The target was D-malate degradation protein R, from Enterobacterales: MQKGILKDLNDLYYFAQVAQYGGFSAASRALDIPKSKLSARVLALENRLGVLLFQRTTRRVKLTETGSLLLRHAQAAINEAEIAQELIDQSRAEPSGLVRVSCPKLAADVLLSPCLPAFMAANPGIQVQLLANDNRFDPVTDKIDVALRLRQRKDMSEGMIARELGQSVRILVASPQYLAQHPSLTDPQQLSEHALLTLVDVSEQQTWDLEGPDGEKRAVRVRPRLMCSEWGILRGALYQHLGIALLPDITCHQALMQGELVRVLPQWACAPLIMHAVFPTRRGMLPSVRALVDFLAIQVPPLLLKGAVK

The starting design was a 64-residue minibinder: MRVLVLSLAEFLRSIGRAYEIGDVYVIKVGDRYKVFYKSEDGSLVYEVMTEEELRELIERLRRR

Predicted starting complex, target first:
Amino acid sequence: MQKGILKDLNDLYYFAQVAQYGGFSAASRALDIPKSKLSARVLALENRLGVLLFQRTTRRVKLTETGSLLLRHAQAAINEAEIAQELIDQSRAEPSGLVRVSCPKLAADVLLSPCLPAFMAANPGIQVQLLANDNRFDPVTDKIDVALRLRQRKDMSEGMIARELGQSVRILVASPQYLAQHPSLTDPQQLSEHALLTLVDVSEQQTWDLEGPDGEKRAVRVRPRLMCSEWGILRGALYQHLGIALLPDITCHQALMQGELVRVLPQWACAPLIMHAVFPTRRGMLPSVRALVDFLAIQVPPLLLKGAVK
Amino acid sequence: MRVLVLSLAEFLRSIGRAYEIGDVYVIKVGDRYKVFYKSEDGSLVYEVMTEEELRELIERLRRR
């Protein structure tokens, strides 16, 4: 005998939709379902559970504390149903469907540009939407299937899987001409005497946290000359001899090998960050998501190792 | 879009006080040296050194 929520799962769906759209009228319009039907279904669910899910003391629709708790679980159940449908749609063919990928802009330029097009060529049934930005994503709201993240270890939300791809270290670089024509640089605190370039575009005052010999740590307060999230512009500024930049080693590798850039303060670097492919546990069952994650796990680690400085 | 970049060697020769010793380029600044050299992984590195440190570097690189 079905009791409570399981008596009619559609009531849970209607509750979640009313909450998502912020009211019965808005949900009625979005779903093309009569407002009276939505109201009756939510009331029936409340009566069956013996609780109020929406507050009765306001003219606006507001969740009770119990309603907020239930909404999280209702959305999870809806997500599982959607995954089941996607599995069926993919069950008989090559991996297919839309895969939404999030990553930092620089990772897209340096790590995905060499390999993601080859993945797409090998998987013609997969449509890729790449969201290249540096903002933090919310897996539920943003519906991201796979995110590339540079994180310190052990920083994971429940319900997510992280596949480690390798590490990245930010180092100090400049052109030889800049260094030849500007004051000697032997200690991190002298960076304040130099023109500085950064990919961090949201703060006029920044702190560069460096680690040096024997684990010594230095925090250098800087006011960069250029604050820019665009790799091409920052690279152009380096080649115009405009300053010293703090950059991931993989972005500098070729220029360092060719002598177009040089590493400065070579005993100093930022603490390593670990690159992960992060995806919801339940989405990892989809052939399209698994194909991408497996591909990244093969292709990205060699790129990170090749670019690593000693 | 294109940026004209002198090679390291061309630039250092143009400033008149740079010396080349094998793959090491140096500019004397007071009692110190700005030194540009390739590390073991092949990447270019900049350090400021005393004369003694520079001699030690040159000896080490010749062992390669």

The site combined two stretches of the target: a helix and loop from Pro176 to Thr186, and a helix end and loop from Leu256 to Pro266. The binder's first helix and third strand faced the former, while its fourth strand ran along the latter, joined to it by backbone hydrogen bonds. Throughout, residues numbered above 64 are the target's and the rest are the binder's.

All structures and changes in binding were computed, with nothing measured at the bench. Each variant was made from, and compared with, the best sequence so far, called the working design.

The first variant changed isoleucine 27 to valine, shortening a second-strand side chain that rested on the target's Ala180. This was predicted to be deleterious and was not kept. No reliable binding pose emerged, so it can only be inferred that the missing methyl group had helped fill the space beside Ala180.

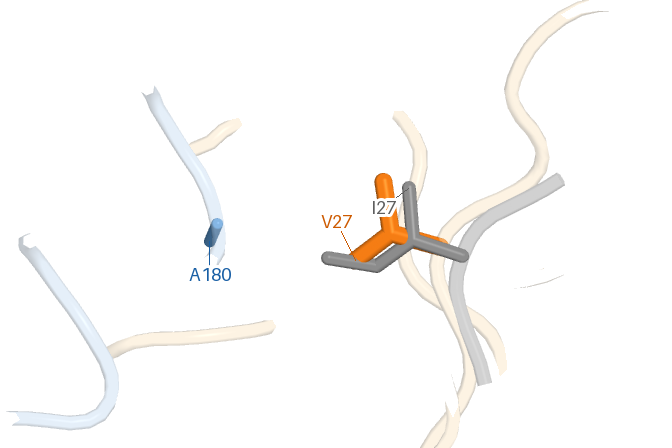
Isoleucine 27 to valine beside target Ala180, with the old side chain in gray, the new one in orange and the target in blue. Each close-up shows one of several predicted models, with close polar atoms joined by dashes; the text goes by what most predictions agree on, which may be fewer bonds.

In the first helix, leucine 8 to phenylalanine was paired with phenylalanine 11 to isoleucine. Leu8 had touched Pro176, and Phe11 had covered Gln177, Ala180 and Gln181. The pair was predicted to be roughly neutral, and the working design stayed as it was. Phe8 only grazed Gln258, Ile11 met Glu260, and Val5 left Tyr239. Ile15 took over Pro176, which may have offset the losses.

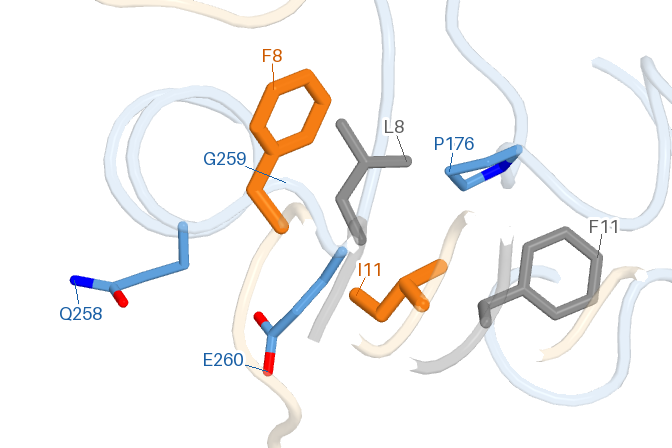
Leucine 8 to phenylalanine and phenylalanine 11 to isoleucine near target Pro176, Gln258 and Glu260, with the old binder overlaid on the new pose.

Lysine 34 to glycine, phenylalanine 36 to leucine and glutamate 47 to methionine came together. From the third strand, Lys34 had hydrogen-bonded to the backbone of Leu179, Ala180 and His182, and Phe36 had lain against Pro176 and Leu179. Glu47, on the fourth, had touched Pro266. Predicted to be strongly deleterious, the variant was dropped. It had no dependable pose, plausibly because the third strand lost its hold on the target helix.

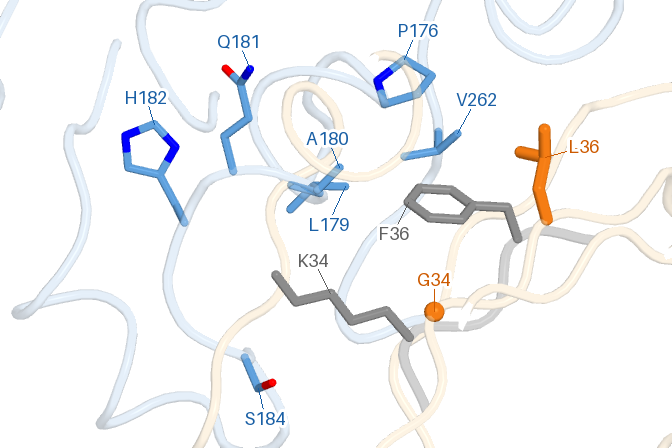
Lysine 34 to glycine and phenylalanine 36 to leucine, overlaid on the earlier pose near target Pro176, Leu179 and His182.

Another variant combined phenylalanine 11 to asparagine with two loop substitutions, glutamate 40 to histidine and aspartate 41 to tryptophan. Phe11 had sat on the target helix, Glu40 had formed a salt bridge with Lys310, and Asp41 had brushed Met257 and Ala308 through Lys310. The effect was predicted to be severely deleterious. The binder could not be placed with confidence; lost helix packing, the lost charge pair or tryptophan's bulk could each have contributed.

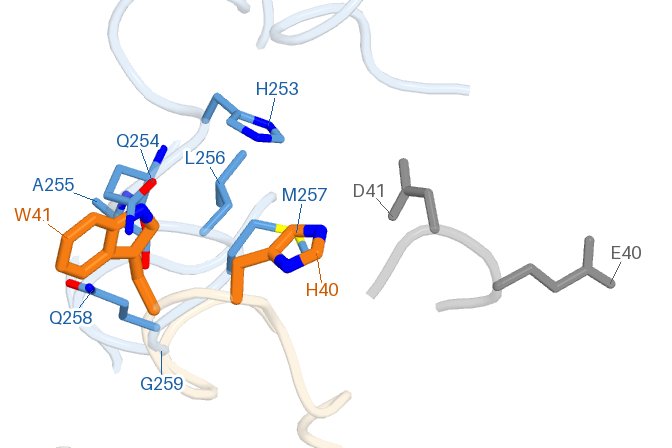
Glutamate 40 to histidine and aspartate 41 to tryptophan, overlaid on the earlier pose beside target His253 through Gly259.

Next came phenylalanine 11 to isoleucine, lysine 34 to proline and glutamate 47 to arginine. The first two positions had engaged the target helix, and the third Pro266. This set was also predicted to be strongly deleterious, and its pose was uncertain. Since Ile11 had appeared in a neutral variant, proline was a likelier suspect: it cannot make lysine's hydrogen bonds and tends to disrupt strands.

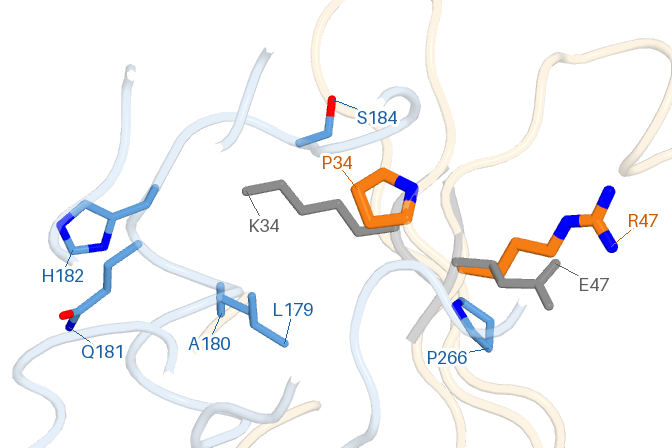
Lysine 34 to proline and glutamate 47 to arginine, with target Leu179, Ala180, His182 and Pro266.

Valine 48 to methionine altered a fourth-strand residue nestled against Ser184 and Thr186. On its own, it was predicted to be highly deleterious. No trustworthy pose was available to explain why, though valine's short, branched side chain suits a strand and methionine may have been too long here.

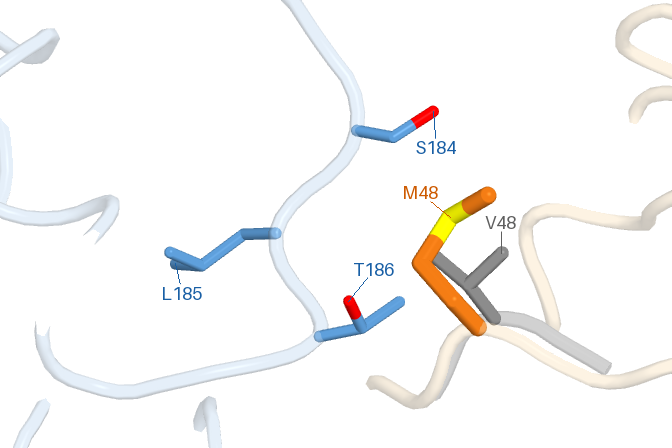
Valine 48 to methionine beside target Ser184, Leu185 and Thr186.

Isoleucine 15 to phenylalanine changed a loop residue that had no consistent contact with the target. The substitution was predicted to be beneficial and entered the working design. Phe15 settled on Pro176, and Phe11 shifted from Gln177 to join it. Leu8 moved from Pro176 to Ala180 and Gln181, while Val5 left Tyr239. Aromatic rings stack well against proline, a likely source of the gain.

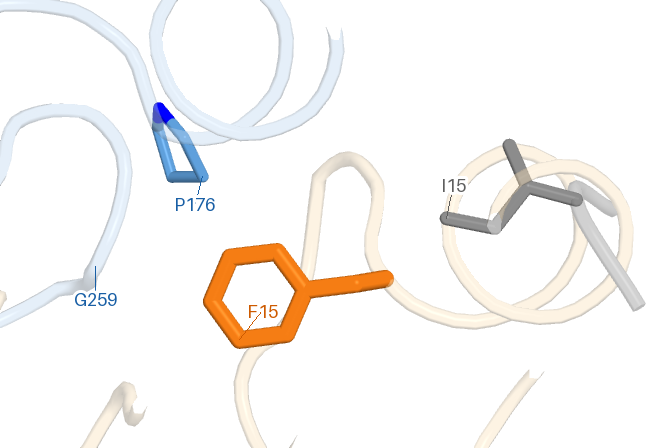
Isoleucine 15 to phenylalanine near target Pro176 and Gly259, with the old binder overlaid on the new pose.

Leucine 12 to phenylalanine was then tried with tyrosine 19 to glutamate. Leu12, in the helix, had touched Gln177 and Gln181, and Tyr19, in the loop, had leaned on Gly259. Together they were predicted to be deleterious, and neither was kept. Phe12 retained both glutamines, but Glu19 made no lasting contact, suggesting that uncovering Gly259 was part of the cost.

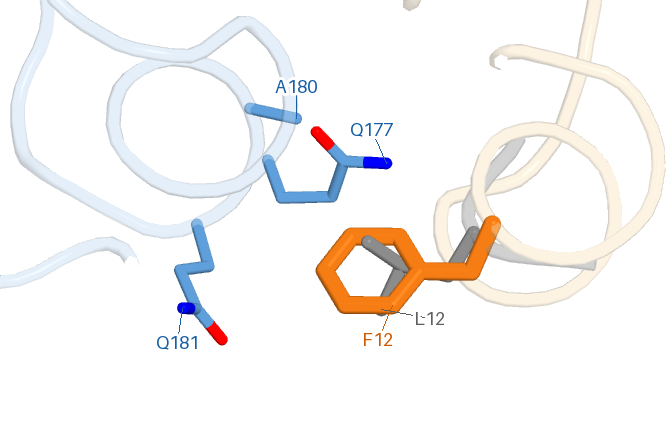
Leucine 12 to phenylalanine beside target Gln177, Ala180 and Gln181.

Phenylalanine 36 to tryptophan and glycine 42 to tryptophan enlarged two strand residues. Phe36 had by now been contacting Pro176, Leu179 and Ala180, while Gly42 had skimmed Leu256 and Met257. The prediction was strongly deleterious, with no well-defined pose. Either large ring might have crowded the interface.

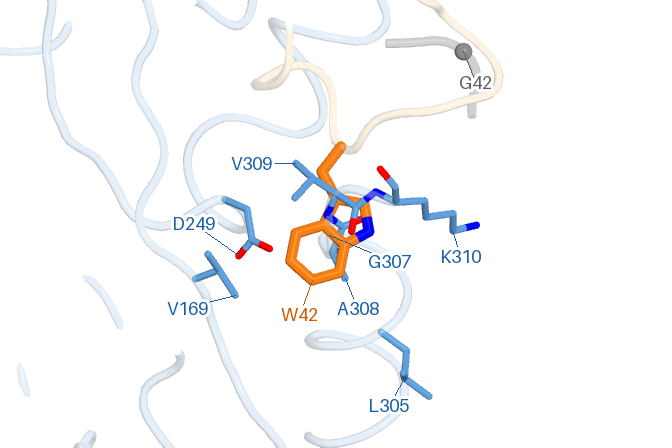
Glycine 42 to tryptophan, overlaid on the earlier pose near target Val169, Asp249, Leu305 and Lys310.

The next variant carried phenylalanine 15 to glycine, arginine 17 to leucine and serine 43 to lysine. Phe15 had covered Pro176, the loop's Arg17 had no regular partner, and the fourth strand's Ser43 had touched Leu256. The trio was predicted to be sharply deleterious and could not be reliably positioned. Removing the ring at 15 probably mattered, although it was not tested alone here.

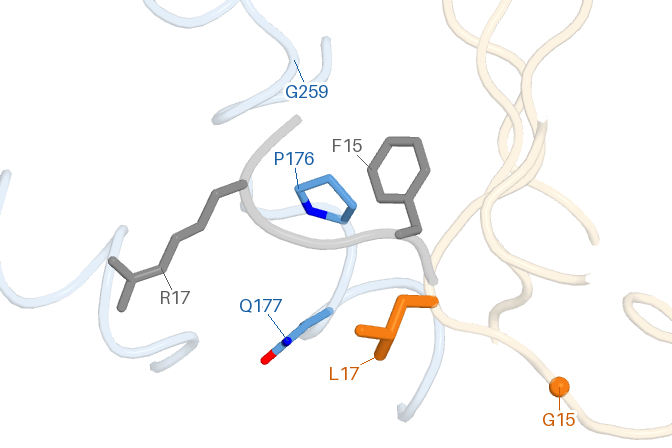
Phenylalanine 15 to glycine and arginine 17 to leucine, overlaid on the earlier pose near target Pro176, Gln177 and Gly259.

Valine 5 to asparagine, in the first strand, and isoleucine 21 to serine, in a loop, replaced residues that lacked stable target contacts in the working design. They were predicted to be beneficial, and both were carried forward. Neither new polar residue engaged the target, so the contacts did not explain the gain.

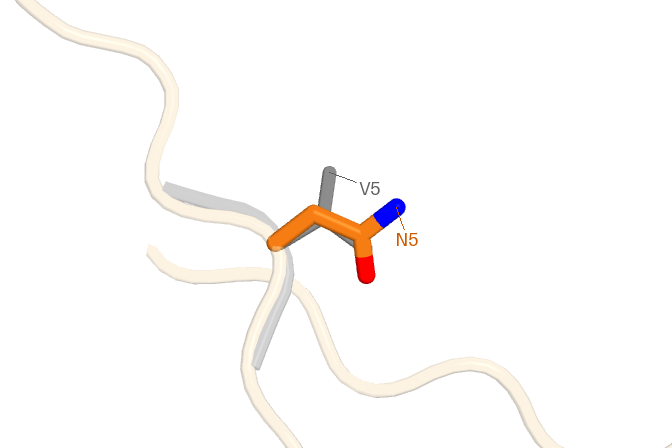
Valine 5 to asparagine, with no target residue near enough to be drawn.

Alanine 18 to serine, tyrosine 19 to leucine and leucine 44 to alanine followed. In the loop, Ala18 had no persistent contact and Tyr19 lay on Gly259. In the fourth strand, Leu44 had touched Gly259 and Val262 while pairing its backbone with Leu256 and Arg263. Predicted to be beneficial, this variant became the working design.

Ser18 hydrogen-bonded to the backbone of Gln258 and touched Gly259 and Glu260, while Leu19 added a backbone hydrogen bond with Gly259. Ala44 kept the backbone pairing and Val262. Elsewhere, Lys38 bonded to the backbone of Met257 and Phe15 reached Gln177, though Asp41 lost a hydrogen bond to Lys310. The smaller residue at 44 may have let the loop close in around Gly259, but no single substitution could be credited.

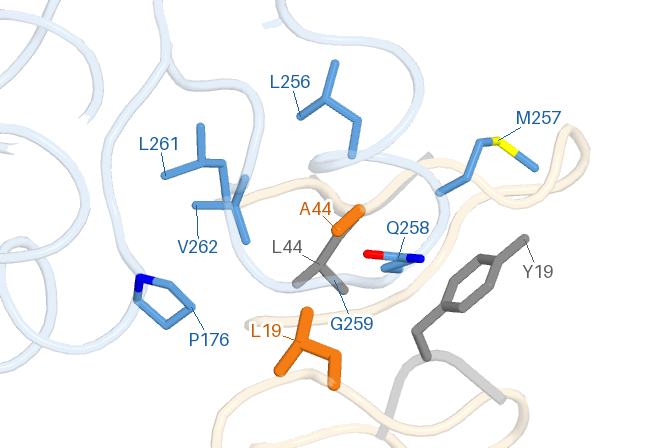
Leucine 44 to alanine and tyrosine 19 to leucine around target Leu256, Gly259 and Val262.

Serine 43 to valine changed the neighboring strand residue, which had rested on Leu256. It was predicted to be strongly deleterious and was set aside. Val43 faced Gly259 and Val262 instead, Val45 reached Val262, and Glu47 bonded to Ser184. Meanwhile, Ser18 lost its bond to Gln258, Lys34 lost its bond to Ala180, and Phe36 left Leu179. The strand appeared to have slid, disturbing contacts across the site.

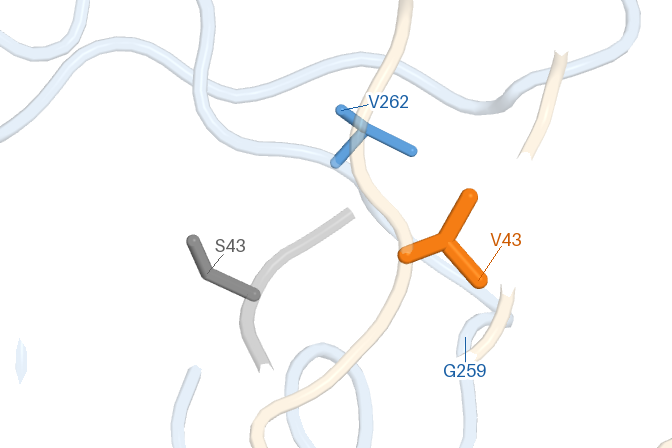
Serine 43 to valine near target Gly259 and Val262, with the old binder overlaid on the new pose.

Phenylalanine 36 to histidine exchanged the ring lying on Pro176, Leu179 and Ala180. This lone substitution was predicted to be severely deleterious, leaving no credible pose. A smaller, more polar ring was probably a poor match for that nonpolar patch.

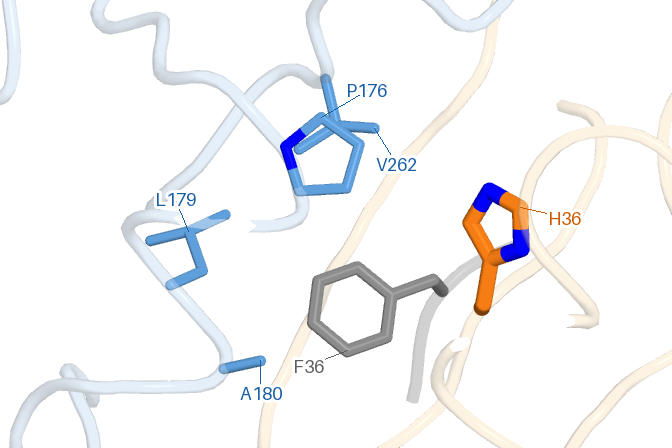
Phenylalanine 36 to histidine among target Pro176, Leu179, Ala180 and Val262.

Phenylalanine 15 to leucine was combined with arginine 17 to tyrosine and alanine 44 to isoleucine. Phe15 had touched Pro176 and Gln177, Arg17 had no settled contact, and Ala44 had sat against Val262 within the backbone pairing. The result was predicted to be highly deleterious, with the binder's placement unresolved. Losing the ring on Pro176 and adding a branched side chain at 44 were both plausible causes.

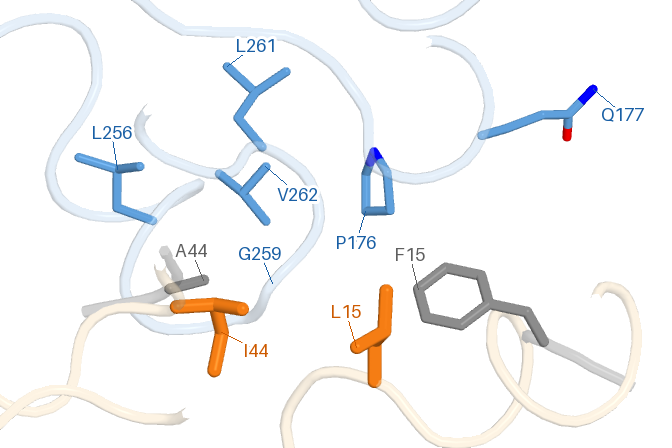
Alanine 44 to isoleucine and phenylalanine 15 to leucine, with target Pro176, Gln177, Gly259 and Val262.

Lysine 34 to valine replaced the side chain bonded to the backbone of Leu179, Ala180 and His182. The change was predicted to be strongly deleterious. Val34 merely brushed Ser184, and Phe36 traded Ala180 for Val262. New hydrogen bonds from Asp41 to Lys310 and Tyr46 to Leu185 did not compensate. Lysine's positive tip likely capped the carbonyls exposed at the end of the target helix, which valine cannot do.

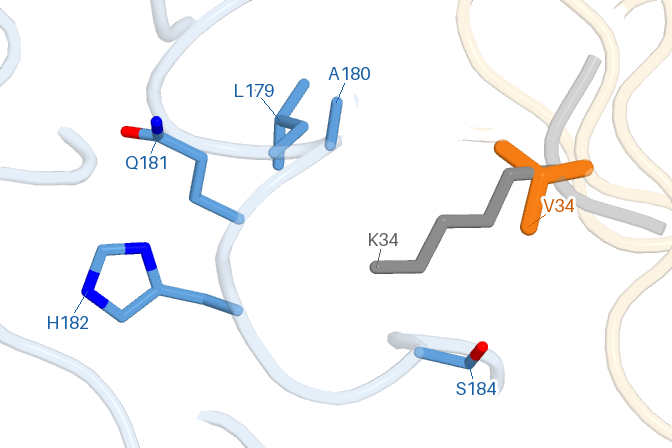
Lysine 34 to valine beside target Leu179, Ala180, His182 and Ser184.

Phenylalanine 15 to aspartate came with alanine 44 to valine and tyrosine 46 to phenylalanine. Phe15 had covered Pro176 and Gln177, and Ala44 had met Val262. Tyr46 had lain against Leu179, Val262 and Val264, its backbone paired with Arg263. The combination was predicted to be severely deleterious and yielded no reliable pose. A charge beside Pro176, crowding at 44 or the missing hydroxyl could have been responsible.

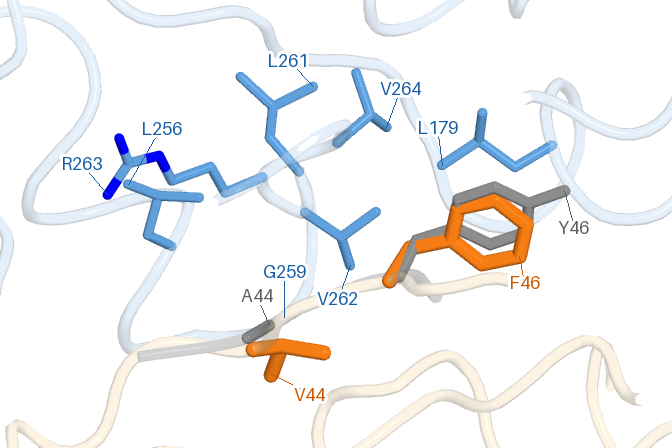
Tyrosine 46 to phenylalanine and alanine 44 to valine, with target Leu179, Val262, Arg263 and Val264.

The best design overall carried Asn5, Phe15, Ser18, Leu19, Ser21 and Ala44. It was predicted to be far better than the start, with a confidently modelled interface.

Its sequence was: MRVLNLSLAEFLRSFGRSLESGDVYVIKVGDRYKVFYKSEDGSAVYEVMTEEELRELIERLRRR

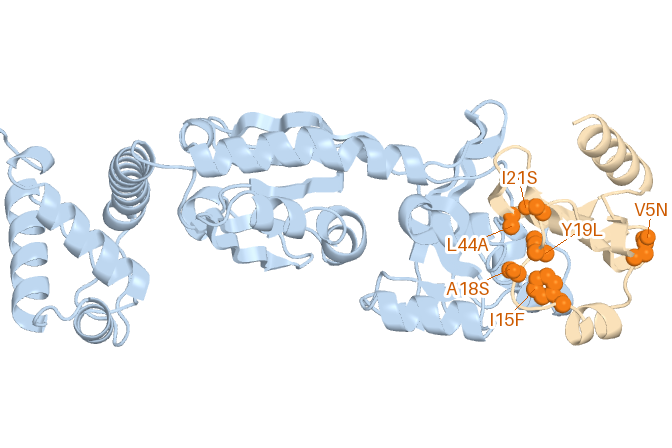
The whole final complex, with the target in pale blue, the binder in pale orange and side chains that differ from the start as orange spheres.

At the target helix, the predictions favored nonpolar cover: phenylalanines at binder positions 15 and 36 around Pro176, accompanied by Leu8, Phe11 and Leu12, with isoleucine preferred to valine at 27. They also favored lysine at 34, long and polar enough to bond to the backbone where that helix ended.

Along the other stretch, they favored a fourth strand paired with the target's backbone through positions 44 and 46, with Tyr46 bridging both halves of the site and compact side chains at 43, 44 and 48. Ser18 and Leu19, introduced together with Ala44, added hydrogen bonds around Gly259.

The clearest things to avoid, each predicted to be strongly deleterious alone, were valine at 34, histidine at 36, valine at 43 and methionine at 48. Replacing Phe15, putting tryptophan at 36 or 42, and placing valine or isoleucine at 44 were also disfavored, though that evidence came only from combined substitutions.